Substitutions in an antibody Fv against a cyclophilin TM1367-like protein

The starting design is an antibody Fv modelled against a cyclophilin TM1367-like domain-containing protein from an Acidobacteriota bacterium. All structures and binding effects here are computational predictions, and none has been measured.

Target sequence: MAQSLTHKIKLIIGGLEFQAQLNDSKTARAVWKKLPLTERGQFWGEEIYFSIPVKEPPENPLEVVDKGTLAYWPPGNAMCIFWGPTPMSHGKECRPASPVNVIGEITSDLSLLKTLTNANVTVEKVE

Starting design: VH: QVQLVQSGAEVKKPGSSVKVSCKASGGSFDNNVFSWVRQAPGQGLEWMGGIMVFLDAPNYAQKFQGRVTITADESTSTAYMELSSLRSEDTAVYYCARLEWKSRYSDDDEERRKVIWGQGTTVTVSS VL: QSALTQPASVSASPGQSITISCTGTSSDTRYMKGISWYQQHPGKAPKLLIFDVSKRPSGVSHRFSGSKSGNTASLTISGLQAEDEADYYCASLLSWSPWVFGTGTKVTVL

The predicted pose of the binder on its target:
Amino acid sequence: MAQSLTHKIKLIIGGLEFQAQLNDSKTARAVWKKLPLTERGQFWGEEIYFSIPVKEPPENPLEVVDKGTLAYWPPGNAMCIFWGPTPMSHGKECRPASPVNVIGEITSDLSLLKTLTNANVTVEKVE
Amino acid sequence: QVQLVQSGAEVKKPGSSVKVSCKASGGSFDNNVFSWVRQAPGQGLEWMGGIMVFLDAPNYAQKFQGRVTITADESTSTAYMELSSLRSEDTAVYYCARLEWKSRYSDDDEERRKVIWGQGTTVTVSS
Amino acid sequence: QSALTQPASVSASPGQSITISCTGTSSDTRYMKGISWYQQHPGKAPKLLIFDVSKRPSGVSHRFSGSKSGNTASLTISGLQAEDEADYYCASLLSWSPWVFGTGTKVTVL
Repeated sequence: MAQSLTHKIKLIIGGLEFQAQLNDSKTARAVWKKLPLTERGQFWGEEIYFSIPVKEPPENPLEVVDKGTLAYWPPGNAMCIFWGPTPMSHGKECRPASPVNVIGEITSDLSLLKTLTNANVTVEKVE
Repeated sequence: QVQLVQSGAEVKKPGSSVKVSCKASGGSFDNNVFSWVRQAPGQGLEWMGGIMVFLDAPNYAQKFQGRVTITADESTSTAYMELSSLRSEDTAVYYCARLEWKSRYSDDDEERRKVIWGQGTTVTVSS
Repeated sequence: QSALTQPASVSASPGQSITISCTGTSSDTRYMKGISWYQQHPGKAPKLLIFDVSKRPSGVSHRFSGSKSGNTASLTISGLQAEDEADYYCASLLSWSPWVFGTGTKVTVL
């Protein structure tokens, strides 16, 4: 039952705009309440991660996620954006440093993520 | 090339603490994961814990929970492992190791999975 | 007890081939998905030989190969040479921090 509670958001990453949505998990709702966010991120393979002012425990945590996943990493209170392999990956999978709460997904074209040169991220609600 | 240089050998009394340093030269310090692994004489390798530097997010093996503290200092490019309440069975060589990610755009699996080891630090605990 | 078990020792003469096994001690096969192998000479830090079961980093001899079947990974050293005398460890990463090492195998070149 994600579609009726999904919240459309916009990600501005390195000056490029991506359409996305948050799911209806408790972690995603906590993130929604803190938007908008502007943070300095860091690349970790084909992932960007950045601190957010959200503290949530593990919630149905996953060891591997799909390309385009938005996630929350409890150990560092971080939001994560995945589009390919990380240093922890086996082959082409998107593998977080440790299990993450999935909080949403990018809904627009992912190919531009490969062109990013900086990891500054703004996360905004969409009207 | 990236090197990890550890602090020198230490002789400690039971009940004391030791803090081993691991200085990274070359490469990016803050976009890395550092691990600490020890090896008692004639024994195998034993993981103690690690830290994701950018988020200041440590994790510890259950065996060492409460006795080990792992930190990082970006200004000096140095990771630290402190082990308290030392006993004779803590006599070992202590290694730092890190996952290196040389290039965000590299598709080479070796580049994404390269592990760099420090030279080891011998800690002797004796009465 | 380690989740990964190796034979304590293996010996062979120069030129022969040896195989070192690394077996999970439980039915949890996740340990086998990304097995790595490390070589360690006395007094030295471990050196990566094989990652992702069978892949060799640049600069590692083709004499080293890796494979797996079921709950067992294997490192094969062909054309055994004197410098191959060392300790060998399999290792697995289930996540970024828990690094699981095998019990270690001492290789002796006769």

Numbering is sequential along each chain rather than by an antibody scheme. Binder residues are marked HC (heavy chain) or LC (light chain), and unmarked residues belong to the target.

CDR-H2 lies across strands bearing Trp44, Tyr49 and Trp73, with CDR-H1 alongside at Gln42. CDR-H3 reaches both the loop from Pro87 to His90 and the backbone around Lys114. CDR-L3 covers Met88, Ala97 and Ser98, while LC Arg30 forms a salt bridge with Glu63. Each mutant is made from, and compared with, the current lead, which at first is this design.

1. HC Leu55→His/Arg112→Ser alters two loops. In CDR-H2, the leucine rests against Tyr49, Trp73, Gly76 and Ala78, while the CDR-H3 arginine only grazes Pro85, Pro87 and Gly91. The mutant is predicted to bind far more weakly and is dropped. It cannot be placed reliably on the target. A polar imidazole may suit the hydrophobic patch poorly, though either substitution could be responsible.

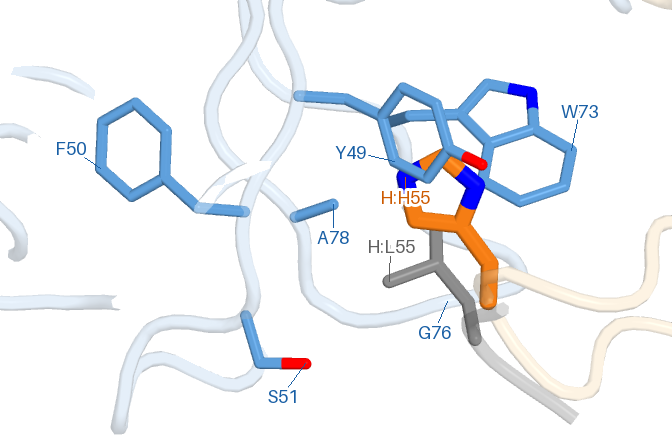
HC Leu55→His, overlaid on the earlier pose near Tyr49, Trp73 and Ala78, with the old side chain gray, the new one orange and target residues blue. Here and below, any dashes link polar atoms that lie close in one sampled model; only those that persist from model to model count as bonds in the text.

2. HC Ala57→Glu replaces a CDR-H2 methyl group that sits against Trp73. Predicted affinity falls steeply, so the alanine stays. No dependable binding mode emerges, plausibly because a long, charged side chain crowds the indole and would have to shed water without an obvious partner.

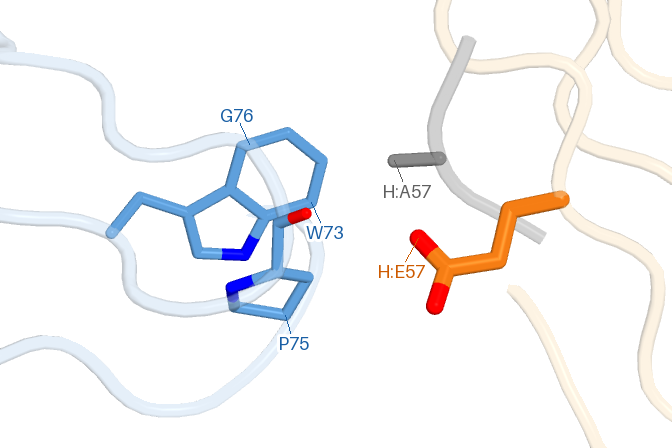
HC Ala57→Glu beside Trp73, Pro75 and Gly76.

3. HC Asp30→Leu/Trp101→Leu changes a CDR-H1 residue that hydrogen-bonds to Gln42 and a CDR-H3 ring that lies on Gly45 and Pro87. This mutant underperforms badly in silico and is set aside. Its placement is too uncertain to assign contacts. Glycine and proline offer a good bed for a flat ring, which leucine probably cannot cover as well, but the lost hydrogen bond may matter too.

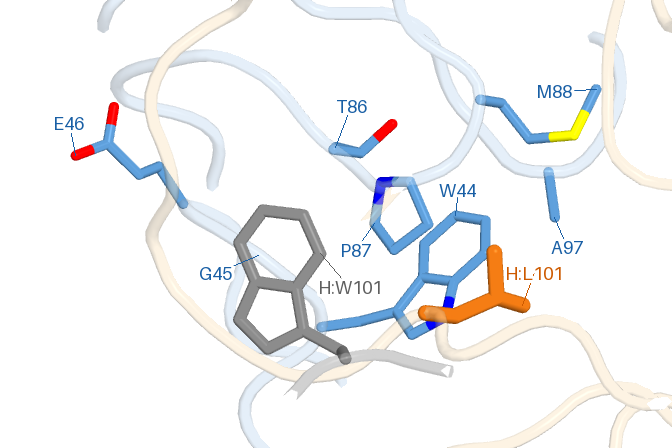
HC Trp101→Leu, overlaid on the earlier pose near Trp44, Gly45 and Pro87.

4. HC Leu55→Ile/Leu99→Tyr involves the leucine on the Tyr49 and Trp73 patch and a CDR-H3 leucine that brushes Met88. Predicted affinity is essentially unchanged, and the current lead stands. HC Ile55 keeps Tyr49, Trp73 and Gly76 but loses Ala78, and HC Tyr99 still only skims Met88. HC Arg112 gains a hydrogen bond to the Gly91 backbone. The patch seems to accept another aliphatic side chain of the same size.

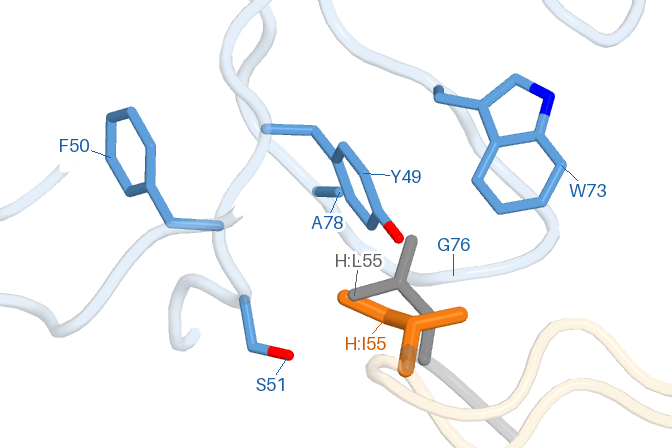
HC Leu55→Ile among Tyr49, Trp73, Gly76 and Ala78.

5. HC Arg104→Lys exchanges a CDR-H3 residue that leans on Phe43 and hydrogen-bonds to the backbone of Lys114 and Leu116. The mutant performs about equally in silico and is not adopted. The lysine retains only the Leu116 bond, while HC Arg113 adds one to the Pro87 backbone. A long, positive donor may be enough here, since backbone carbonyls near the end of a helix welcome such groups.

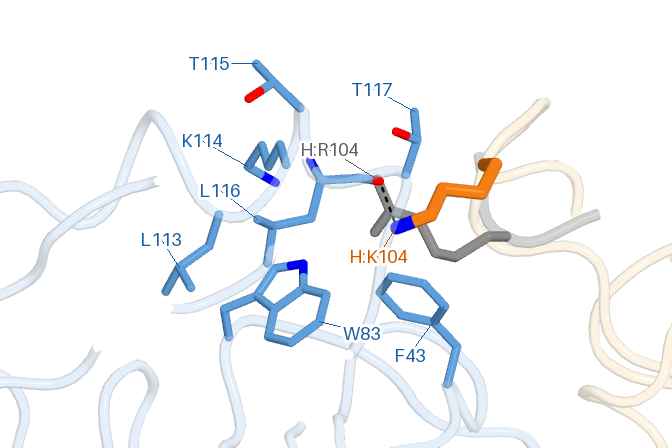
HC Arg104→Lys near Phe43, Lys114 and Leu116.

6. HC Asp30→Ser/Arg104→Asn shortens both the partner of Gln42 and the arginine that bridges Phe43 and the Lys114 and Leu116 backbone. The pair is expected to reduce affinity and is discarded. Neither new residue holds a lasting contact. Both can form hydrogen bonds but apparently lack the reach, and their separate costs are unknown.

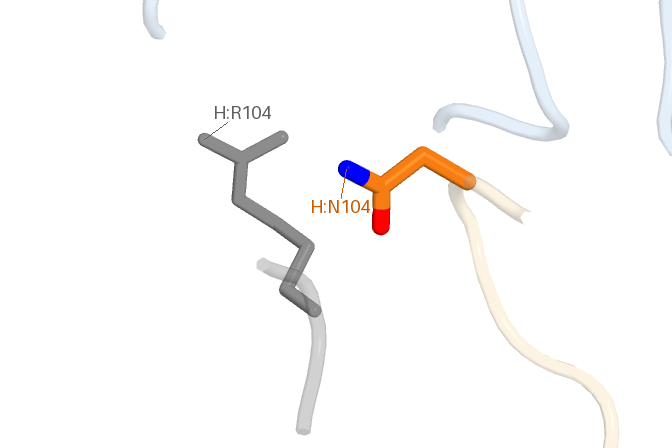
HC Arg104→Asn, with the old binder overlaid on the new pose and no target residue near enough to draw.

7. HC Leu55→Gly removes the side chain that covers Tyr49, Trp73, Gly76 and Ala78. Binding is predicted to be much weaker, and the leucine is kept. The model finds no trustworthy arrangement for the complex. Together with the tolerance for isoleucine, this single substitution suggests that the patch needs hydrophobic bulk, although glycine may also loosen the loop.

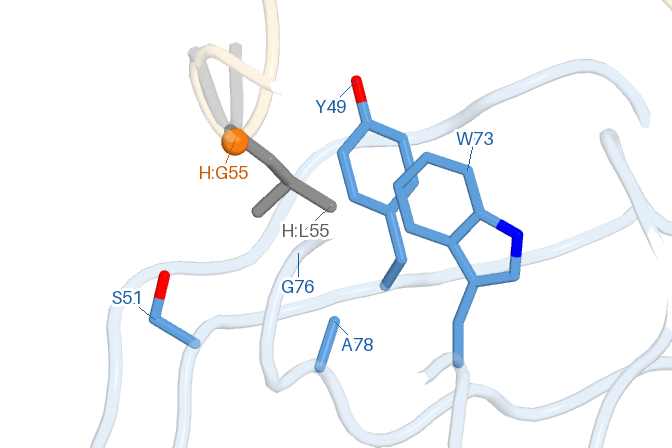
HC Leu55→Gly, overlaid on the earlier pose near Tyr49, Trp73 and Ala78.

8. HC Phe54→Ile replaces the CDR-H2 ring spread over Arg40, Gly41, Gln42 and Tyr49. Predicted affinity falls sharply, leaving the current lead in place. The mutant has no well-defined position on the target. Hydrophobicity alone appears insufficient, probably because a branched side chain cannot lie flat over the glycine and its neighbours.

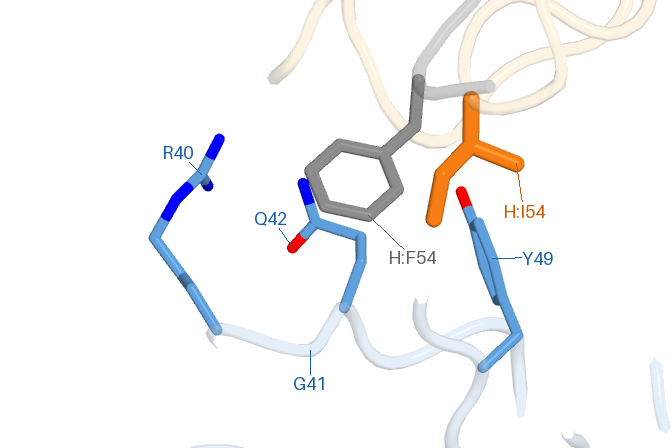
HC Phe54→Ile, overlaid on the earlier pose near Arg40, Gly41, Gln42 and Tyr49.

9. LC Leu93→Lys puts a charge in CDR-L3 where leucine rests on Met88. The mutant is predicted to bind more tightly and becomes the current lead. The lysine makes no persistent target contact, but elsewhere HC Asp30 forms a salt bridge with Arg40. Local contacts do not explain the gain, which may be indirect.

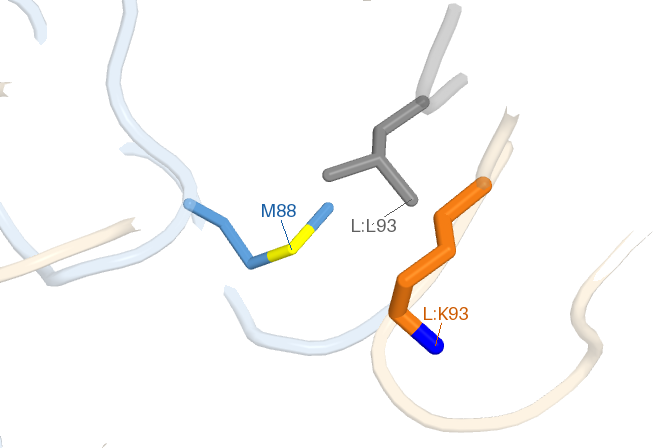
LC Leu93→Lys beside Met88.

10. HC Val33→Pro/Tyr105→Phe alters residues in CDR-H1 and CDR-H3, neither of which regularly touches the target. Predicted affinity rises, and both substitutions are carried forward. The proline lightly meets Trp44, and the phenylalanine grazes Lys114 and Leu116. New hydrogen bonds join HC Asn32 to Trp44 and HC Arg112 to the Gly91 backbone. Framework residue HC Glu74 takes over the Arg40 salt bridge from HC Asp30, while HC Met52 leaves Tyr49. Subtle loop reshaping may account for the gain, but neither substitution can be credited alone.

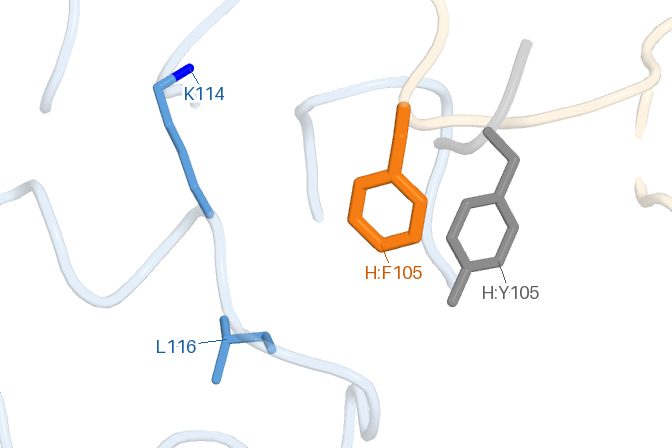
HC Tyr105→Phe near Lys114 and Leu116.

11. LC Trp96→Phe shrinks a CDR-L3 ring that contacts Trp73 and Ala97, at a residue sharing a main-chain hydrogen bond with Ala97. The mutant underperforms in silico, so tryptophan remains. Phenylalanine touches both residues, but the hydrogen bond disappears, as do the salt bridges from HC Glu74 to Arg40 and HC Asp107 to Lys92. New contacts from HC Asn31 to Tyr49 and LC Lys93 to Met88 apparently do not compensate. The larger indole may hold the backbone in register.

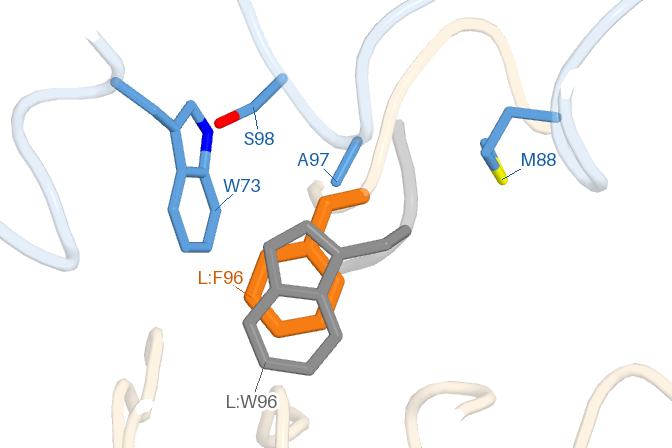
LC Trp96→Phe among Trp73, Met88, Ala97 and Ser98.

12. HC Arg104→Gly/LC Leu94→Lys changes an arginine that now lies against Phe43 and Gly45 and bonds to the Leu116 backbone, plus a CDR-L3 leucine at the fringe of Met88. The mutant is predicted to bind more weakly and is not kept. The glycine holds no contact, and the lysine remains peripheral. HC Leu99 gains Pro87, but HC Arg112 loses Pro87 and Gly91, and HC Arg113 loses its His90 bond. Removing the long donor is a likely cause, consistent with mutant 6, though neither mutant isolates it.

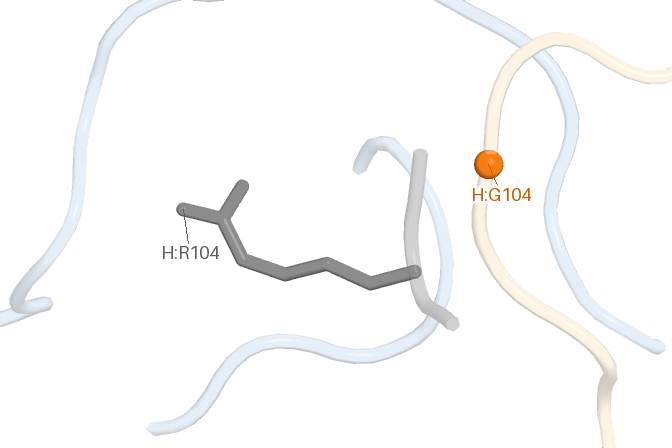
HC Arg104→Gly, with the old binder overlaid on the new pose and no target residue within drawing range.

13. HC Ser103→Arg/Val115→Ile enlarges two CDR-H3 residues that have no stable target contact. The combination is expected to enhance affinity and becomes the current lead. HC Arg103 lies against Phe43 and bonds to the Leu116 backbone, while HC Ile115 stays off the target. HC Arg104 gives up Phe43 and Gly45 but bonds to the Lys114 backbone. HC Phe105 settles on Gly45 and HC Leu99 on Pro87, although HC Asn32 loses its Trp44 bond. Two arginines sharing this site plausibly help, but an indirect effect of the isoleucine is not excluded.

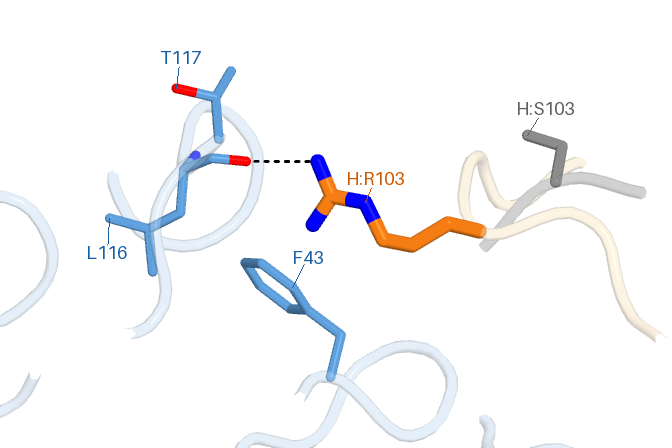
HC Ser103→Arg near Phe43, Leu116 and Thr117.

14. HC Asp30→Tyr/Ala57→Ser replaces an aspartate that now only brushes Gln42 and an alanine in light contact with Trp73, Pro75 and Gly76. Predicted affinity falls, and neither substitution is retained. The tyrosine rests on Gln42, the serine makes no regular contact, and the binder shifts. HC Asn31 gains contacts with Phe43 and Trp44, but HC Phe54 loses Gly41 and Gln42, and HC Leu55 loses Tyr49. Either substitution could drive the shift, which seems to cost more CDR-H2 packing than it repays.

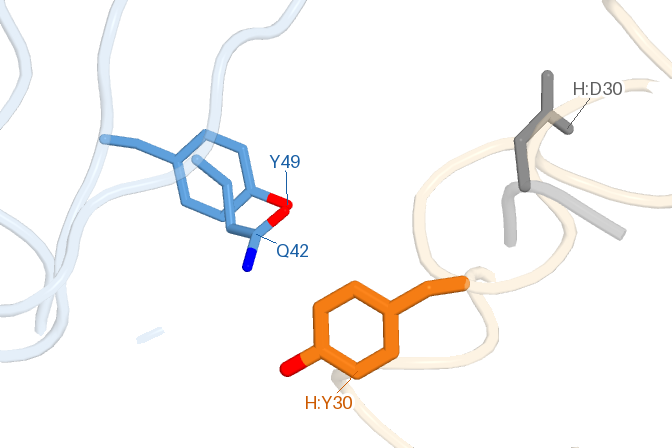
HC Asp30→Tyr near Gln42 and Tyr49, with the old binder overlaid on the new pose.

The best design overall is mutant 13, which carries HC Val33→Pro/Ser103→Arg/Tyr105→Phe/Val115→Ile and LC Leu93→Lys. It is predicted to bind far more tightly than the starting design, and its interface is modelled with confidence.

Final design: VH: QVQLVQSGAEVKKPGSSVKVSCKASGGSFDNNPFSWVRQAPGQGLEWMGGIMVFLDAPNYAQKFQGRVTITADESTSTAYMELSSLRSEDTAVYYCARLEWKRRFSDDDEERRKIIWGQGTTVTVSS VL: QSALTQPASVSASPGQSITISCTGTSSDTRYMKGISWYQQHPGKAPKLLIFDVSKRPSGVSHRFSGSKSGNTASLTISGLQAEDEADYYCASKLSWSPWVFGTGTKVTVL

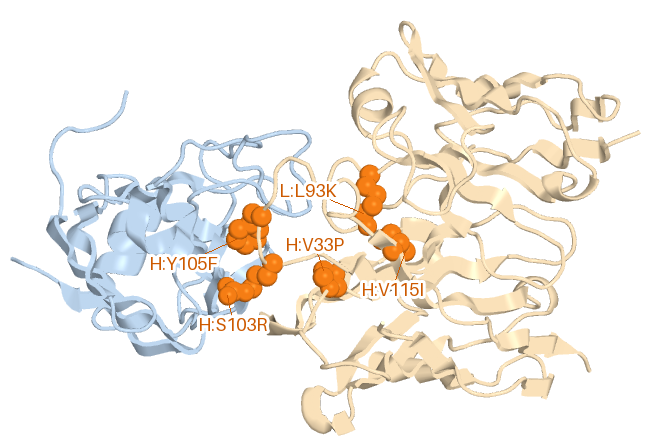
The final complex, with the target pale blue, the binder pale orange and side chains that differ from the start as orange spheres.

Against this target, the predictions favor a closely fitted hydrophobic CDR-H2. That means a flat aromatic at HC 54 over Gly41 and Tyr49, leucine or a similar aliphatic at HC 55 between Tyr49 and Trp73, and a small nonpolar residue at HC 57. They also favor tryptophan at LC 96 against Trp73 and Ala97 and, on less direct evidence, at HC 101 over Gly45 and Pro87.

Around this core, long positive donors at HC 103 and HC 104 appear to suit the Leu116 and Lys114 backbone. The final model also pairs HC Arg113 with the Met88 to His90 loop, HC Asp107 with Lys92 and LC Arg30 with Glu63, though none of these was substituted. Lysine is preferred to leucine at LC 93 for reasons that remain unclear. The predictions argue against stripping bulk from HC 55, placing an acid at HC 57, shrinking the contacting aromatic rings, shortening HC 104, or gaining an edge contact at the expense of CDR-H2 packing.